# Fitting a minibinder to a Bacillales cytosolic protein

The site on this cytosolic protein from Bacillales mixes nonpolar side chains with acids, bases and histidines. A binder must cover the greasy surface while compensating the polar groups it takes out of water. All structures and outcomes here are computed predictions, not laboratory measurements.

Target: MQQALINFYYQFHTKQHYFLCHDILEDAWKAENNYSKQDAVVSLILFATACYHYRRNNLKGAYKSFNKSKEIIQNAKDRDALYLNLNDYQLLIEQQIAKLNAAKPFSSVILPITPVFERIIKANYPDYDYNQETATDPFIVDHHMRRDRSEVIAAKEEAIQLRKHRRN

Starting 78-residue binder, the first baseline: MARKRYADMTPEEQRRVEARRVVRFMIFYIEIFMDGKLDGLSFREQLRIFAEEMGYDPEAFFAEYEPAVEEEARRRAQ

A model of the two together, with the target as the first chain:
């Protein structure tokens, strides 16, 4: 699990490869004999999932994923296993939900990693850094998934429906 | 991690890797959000619900990812 989190935080912050982030932690999570949907790592998988959706303008998917991420971390018993400042992490999730509700565009996100663990990540990845610019490389953004104009149009329509749903 | 380098794959091999990752991503979504509510439905019916939830055209989605969907359906039948 620790090596998977090192790889996850590198890909999340330096490469912004949110789809790969999901794969890395899902593999590590499913490798446990007693893995559970209530495990704290599931919150972090869903956070990366939400960022993947948000950047692709799938606001419905982002909203659902952030809300489930919040629910899981609030109830998880192993929360210290993520090497995060938990108060800052929970506030960050709420801030992302608020951005979605205000129909604001995606911007790069910084997870509140503990200083001790950040040093461990840097030792494994000397080029580790917080990339402040949103990634535009199609391989990273889409992970070579089919991207057509229908998906972009559908995501835009979902954002409109999400706003209508909240007013009703 | 993939054993074979993605960059060294043929375009068809790369598409198969991507398709498996998309289907895996969808299975995770169904497991977390549906919480067993869809267990009585076929795997294909579960994926249709996912595609609609994510704003995809279900028929276009199946046309693109059908080999990976069928592979996963066979795995689940075991």
């Amino acid at each position: 699990m620790q090596q998977a989190l090192i790889n996850f935080y590198y890909q999340f912050h330096t490469k912004q490869h949110y789809f790969l982030c999901h794969d890395i932690l899902e593999d590590a999570w499913k490798a446990e004999n007693n893995y559970s949907k209530q495990d704290a790592v599931v919150s972090l998988i869903l956070f990366a999932t939400a960022c993947y959706h948000y950047r692709r303008n799938n606001l419905k998917g982002a909203y659902k994923s952030f809300n489930k991420s919040k629910e899981i971390i609030q109830n998880a018993k192993d929360r210290d296993a993520l090497y995060l400042n938990l108060n800052d992490y929970q506030l960050l999730i709420e801030q992302q939900i608020a951005k979605l509700n205000a129909a604001k565009p995606f911007s790069s996100v910084i997870l509140p990693i503990t200083p001790v663990f950040e040093r461990i990540i840097k030792a494994n990845y000397p080029d580790y850094d917080y990339n402040q610019e949103t990634a535009t490389d199609p391989f990273i953004v889409d992970h070579h998934m089919r991207r057509d104009r229908s998906e972009v149009i559908a995501a835009k329509e979902e954002a409109i429906q999400l706003r209508k749903h909240r007013r009703n | 991690m993939a054993r074979k380098r993605y960059a060294d794959m043929t375009p068809e091999e790369q598409r198969r890797v991507e398709a498996r990752r998309v289907v895996r991503f969808m299975i995770f979504y169904i497991e977390i959000f549906m919480d067993g509510k869809l267990d009585g439905l076929s795997f294909r019916e579960q994926l249709r619900i996912f595609a609609e939830e994510m704003g995809y055209d279900p028929e276009a989605f199946f046309a693109e990812y059908e080999p990976a969907v069928e592979e996963e359906a066979r795995r689940r039948a075991q």

## Helix 2 and the following loop

The first mutant changes Met54 to Ser and Tyr56 to Glu. Met54 rests against target His53 and Gly61, while Tyr56 grazes target Met145. The predicted effect is negative. No reliable pose emerges, so contacts cannot explain why.

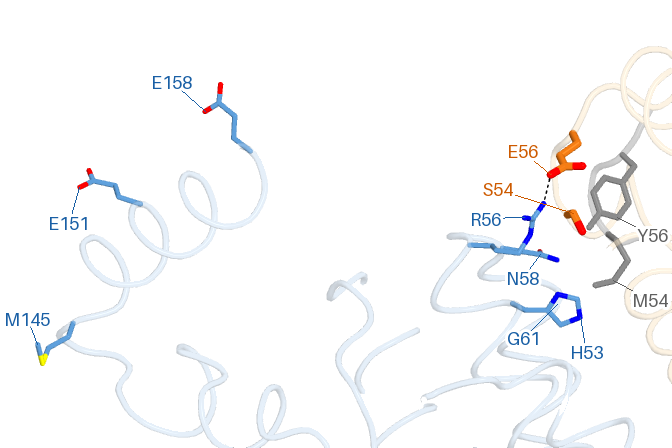
Met54 to Ser and Tyr56 to Glu near target His53, Gly61 and Met145, with old side chains gray, new ones orange and target residues blue. Here and below, any dashes link polar atoms that lie close in one sampled model; the text goes by what most predictions agree on, which may be fewer bonds.

## Helix 1 and its neighbors

Arg24 to Asp and Phe25 to Asp replace salt bridges to target Glu26 and Asp27 and a ring lying against target Phe19, His22, Thr49, Tyr52 and His53. The ranking is about unchanged. Asp24 has no stable partner and Asp25 sits near target acids, but the pose shifts, and a new salt bridge from binder Glu18 to target Arg149 may compensate.

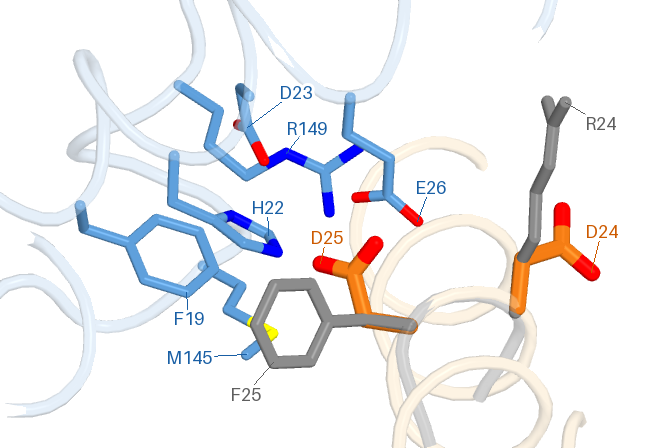
Arg24 to Asp and Phe25 to Asp near target Phe19, Asp23 and Glu26, with the old binder overlaid on the new pose.

Arg24 to Lys alters the same salt-bridging residue, alongside Tyr29 to Glu, where the tyrosine has no lasting contact. This mutant ranks better and becomes the baseline. Lys24 keeps the bridge to target Asp27, and Glu29 adds a hydrogen bond to target His53, a plausible source of the pair's gain.

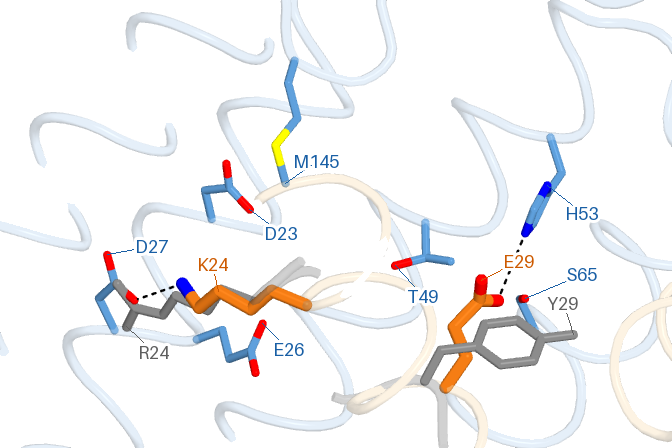
Arg24 to Lys and Tyr29 to Glu near target Asp27 and His53.

Phe25 to Ala removes the ring beside target Phe19 and Tyr52, and Glu31 to Arg reverses a charge paired with target Lys30. The predicted effect is neutral. Ala25 touches only target Phe19, and Arg31 makes glancing contacts. A shift in pose may again absorb the losses.

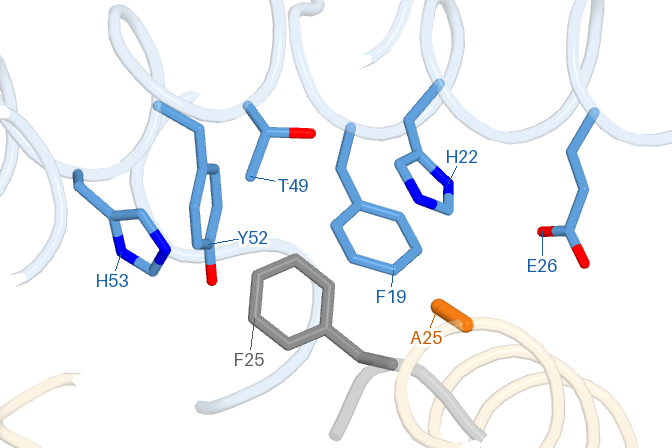
Phe25 to Ala near target Phe19, Tyr52 and His53.

Phe28 to Leu comes with Glu52 to Ala. Phe28 nestles among target His22, Glu26, Trp29, Ile45 and Leu46, while Glu52 has a backbone hydrogen bond to target Lys60. The mutant is predicted to bind more weakly. Ala52 keeps that bond, but Leu28 no longer reaches target Ile45 or Leu46, suggesting an underfilled pocket.

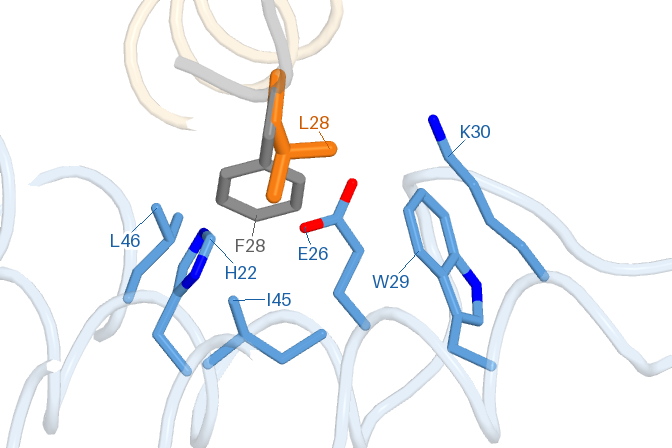
Phe28 to Leu near target Trp29, Ile45 and Leu46.

Glu18 to Ser and Glu29 to Lys replace acids touching target His143 and His53, respectively. The pair ranks worse. Ser18 only brushes the target, while Lys29 still bonds to target His53. Lost packing or added positive charge could be responsible.

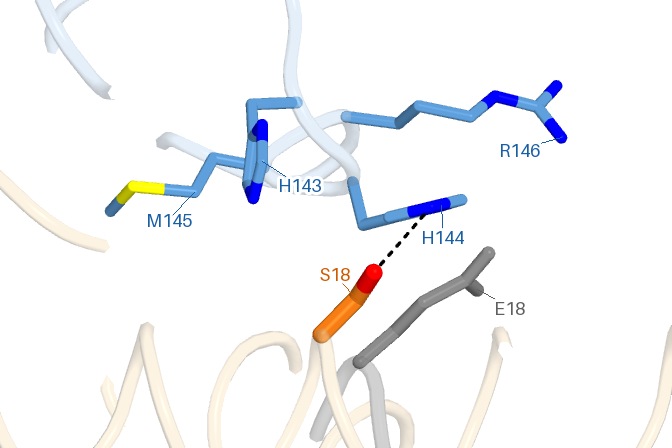
Glu18 to Ser near target His143 and His144.

Phe28 to Asn revisits the pocket by target Trp29, together with Met54 to Leu, where the methionine lies against target Gly61 and Lys64. The predicted effect is negative. Asn28 hydrogen-bonds to target Glu26 but gives up the nonpolar contacts, and Leu54 retains only a backbone bond to target Asn58. Either loss of packing may contribute.

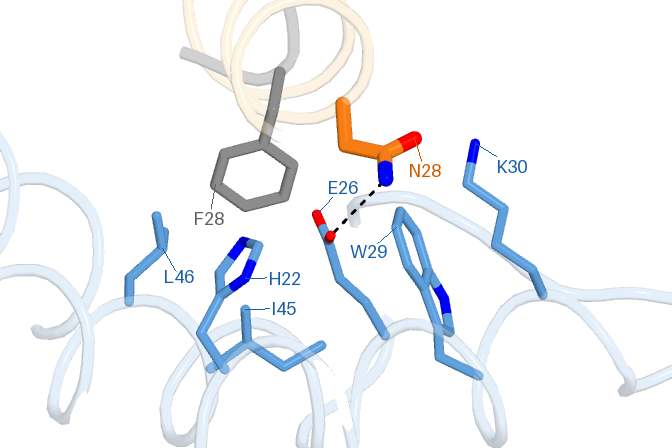
Phe28 to Asn near target Glu26, Trp29 and Leu46.

## The polar rim

Arg20, which has no regular target partner, goes to Trp, and Glu53, salt-bridged to target Lys64, goes to Tyr. The ranking hardly moves. Trp20 stays unengaged and Tyr53 leans on that lysine. In the shifted pose, a bridge from binder Arg21 to target Asp23 may offset the lost one.

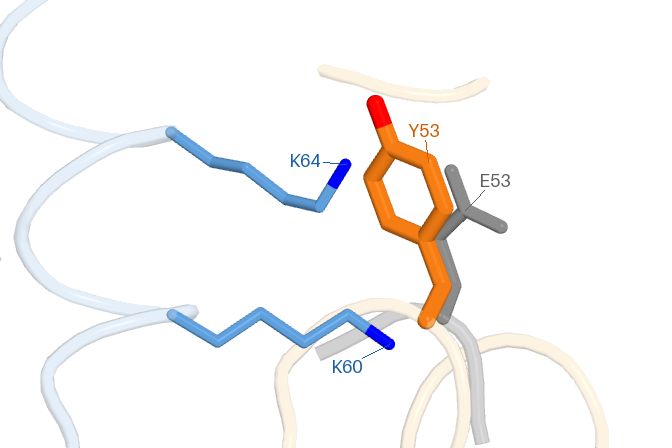
Glu53 to Tyr near target Lys60 and Lys64.

Glu18 to Asp shortens a side chain resting on target His143, and Tyr56 to Glu replaces one skimming target Asn58. The mutant is predicted to bind more tightly, and both mutations enter the baseline. Asp18 makes only light contact, but Glu56 pairs with target Arg56 and hydrogen-bonds to target Asn58, while binder Arg21 bridges to target Asp23. Better charge pairing probably helps, which hints that the earlier loss with Glu56 involved its companion, Ser54.

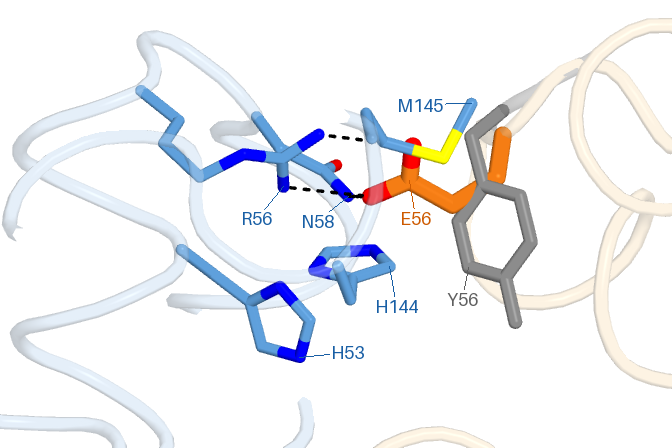
Tyr56 to Glu near target Arg56 and Asn58, with the old binder overlaid on the new pose.

## The patch around target Leu46

Phe33 to Asp is combined with Ala60 to Pro. Phe33 covers target Leu46, Lys64, Ser65 and Lys68, whereas Ala60 in helix 3 has no persistent contact. This mutant ranks far worse. Asp33 merely grazes target Lys68, and Pro60 stays off the target. Lost nonpolar burial is a likely cause, although proline may also disturb the helix.

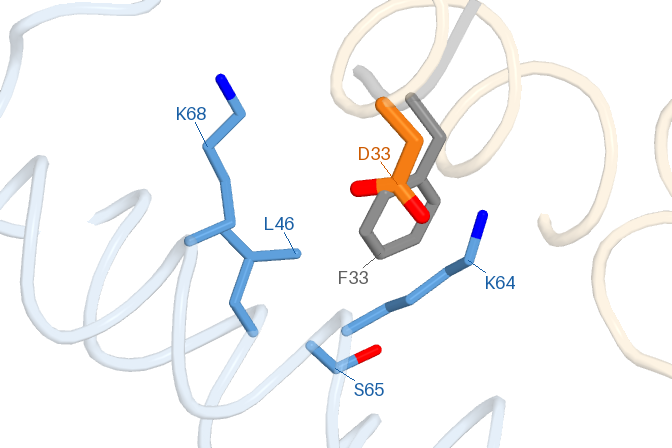
Phe33 to Asp near target Leu46, Lys64 and Lys68.

Phe28 to His, made alone, exchanges the ring that reaches target Trp29, Ile45 and Leu46. Predicted binding is weaker. The pose moves, and His28 engages only target Glu26. As with asparagine, a hydrogen bond seems a poor substitute for filling the pocket.

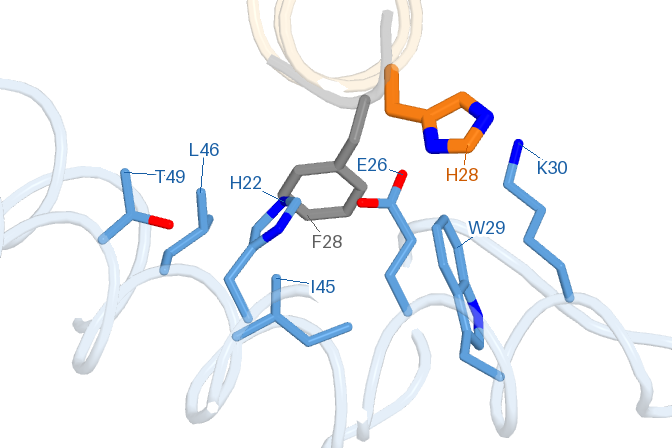
Phe28 to His near target Glu26, Trp29 and Ile45.

## Along helices 2 and 3

Phe50 to Thr changes a helix 2 residue with no sustained target contact. The predicted effect is strongly positive, and Thr50 joins the baseline. It has no target partner either, but binder Met54 gains a backbone hydrogen bond with target Gly61, and binder Glu56 bonds to target His53. Helix 2 may settle more favorably, though the contacts do not fully explain so large a gain.

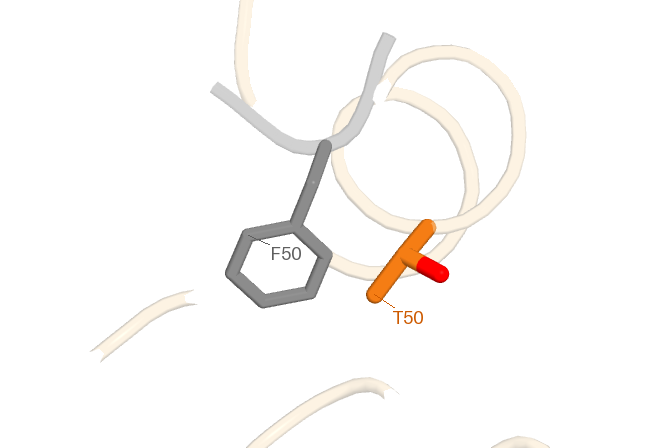
Phe50 to Thr, with no target residue close enough to draw.

Glu52 to Asp shortens the residue whose backbone bonds to target Lys60. The mutant ranks level with the baseline. The bond persists, presumably because it does not depend on side-chain length.

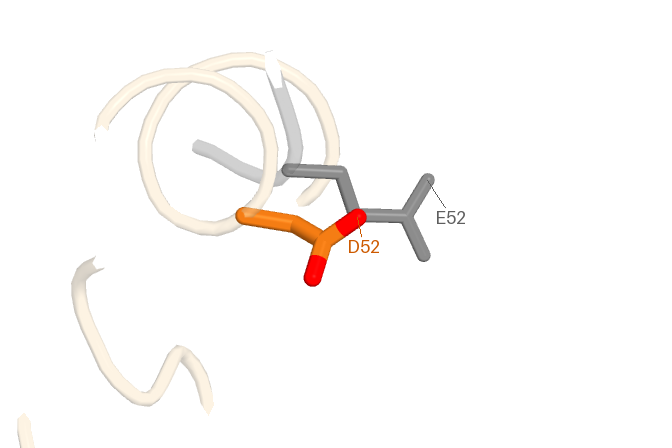
Glu52 to Asp, with no target residue within drawing range.

Gly55 to Asn adds a side chain where the loop brushes target Asn58 and Lys60. Predicted binding is essentially unchanged. Asn55 hydrogen-bonds to the former and rests on the latter, but binder Glu52 and Met54 each lose a backbone bond, perhaps cancelling the benefit.

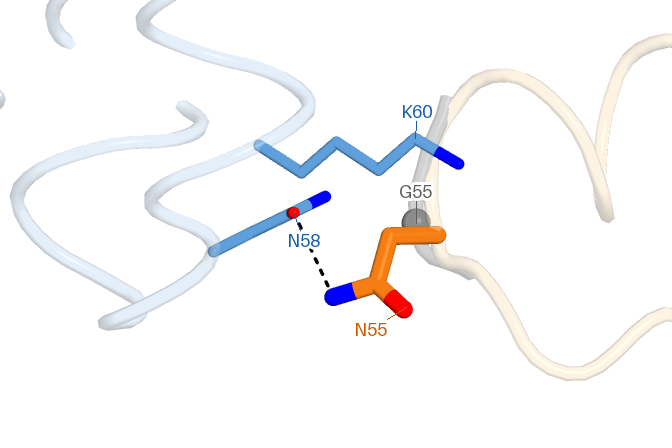
Gly55 to Asn near target Asn58 and Lys60.

Val22 to Gln accompanies Tyr65 to Thr. Val22 on helix 1 touches target Phe19 and His144, and Tyr65 on helix 3 bonds to the backbone of target His143 and His144. The predicted effect is neutral. Gln22 only skims target Phe19 and Thr65 disengages, suggesting that these contacts are dispensable.

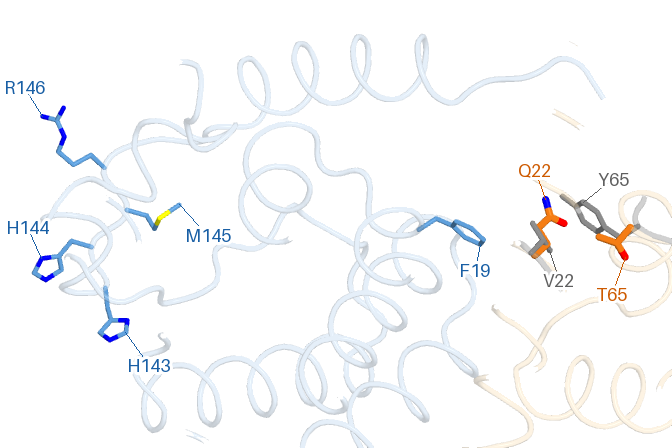
Val22 to Gln and Tyr65 to Thr near target Phe19, His143 and His144.

## The whole interface

The best design carries Glu18 to Asp, Arg24 to Lys, Tyr29 to Glu, Phe50 to Thr and Tyr56 to Glu. It ranks far better than the start, with a confidently predicted interface.

Its sequence: MARKRYADMTPEEQRRVDARRVVKFMIFEIEIFMDGKLDGLSFREQLRITAEEMGEDPEAFFAEYEPAVEEEARRRAQ

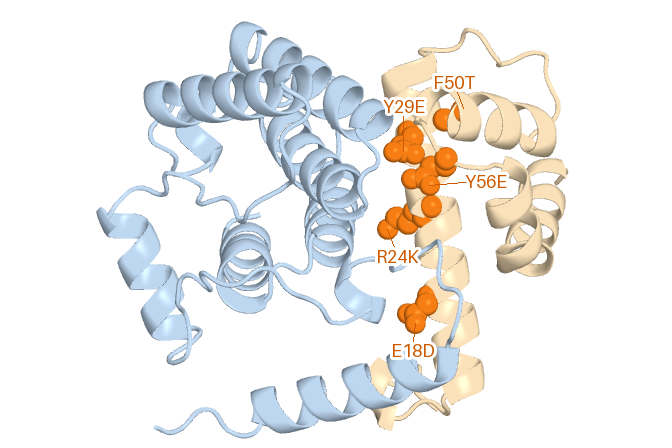
The final complex, with the target pale blue, the binder pale orange and mutated side chains as orange spheres.

The predictions favor a nonpolar center on binder helix 1. Phe28 fills the pocket by target Trp29, Ile45 and Leu46, with binder Ile32 and Phe33 alongside. Binder Phe25 also packs broadly, yet its replacement is tolerated in mutants whose pose shifts.

Around this center, they favor complementary polar groups: bases at binder positions 21 and 24 facing target Asp23 and Asp27, and glutamates at 29 and 56 facing target His53 and Arg56. On helix 2 they favor keeping Met54 and placing threonine at 50, the only gain traced to a single mutation.

The clearest thing to avoid is a smaller or polar side chain at binder position 28. Asp33 with Pro60, Ser18 with Lys29, and replacements of Met54 are also disfavored, though that evidence comes only from paired mutations.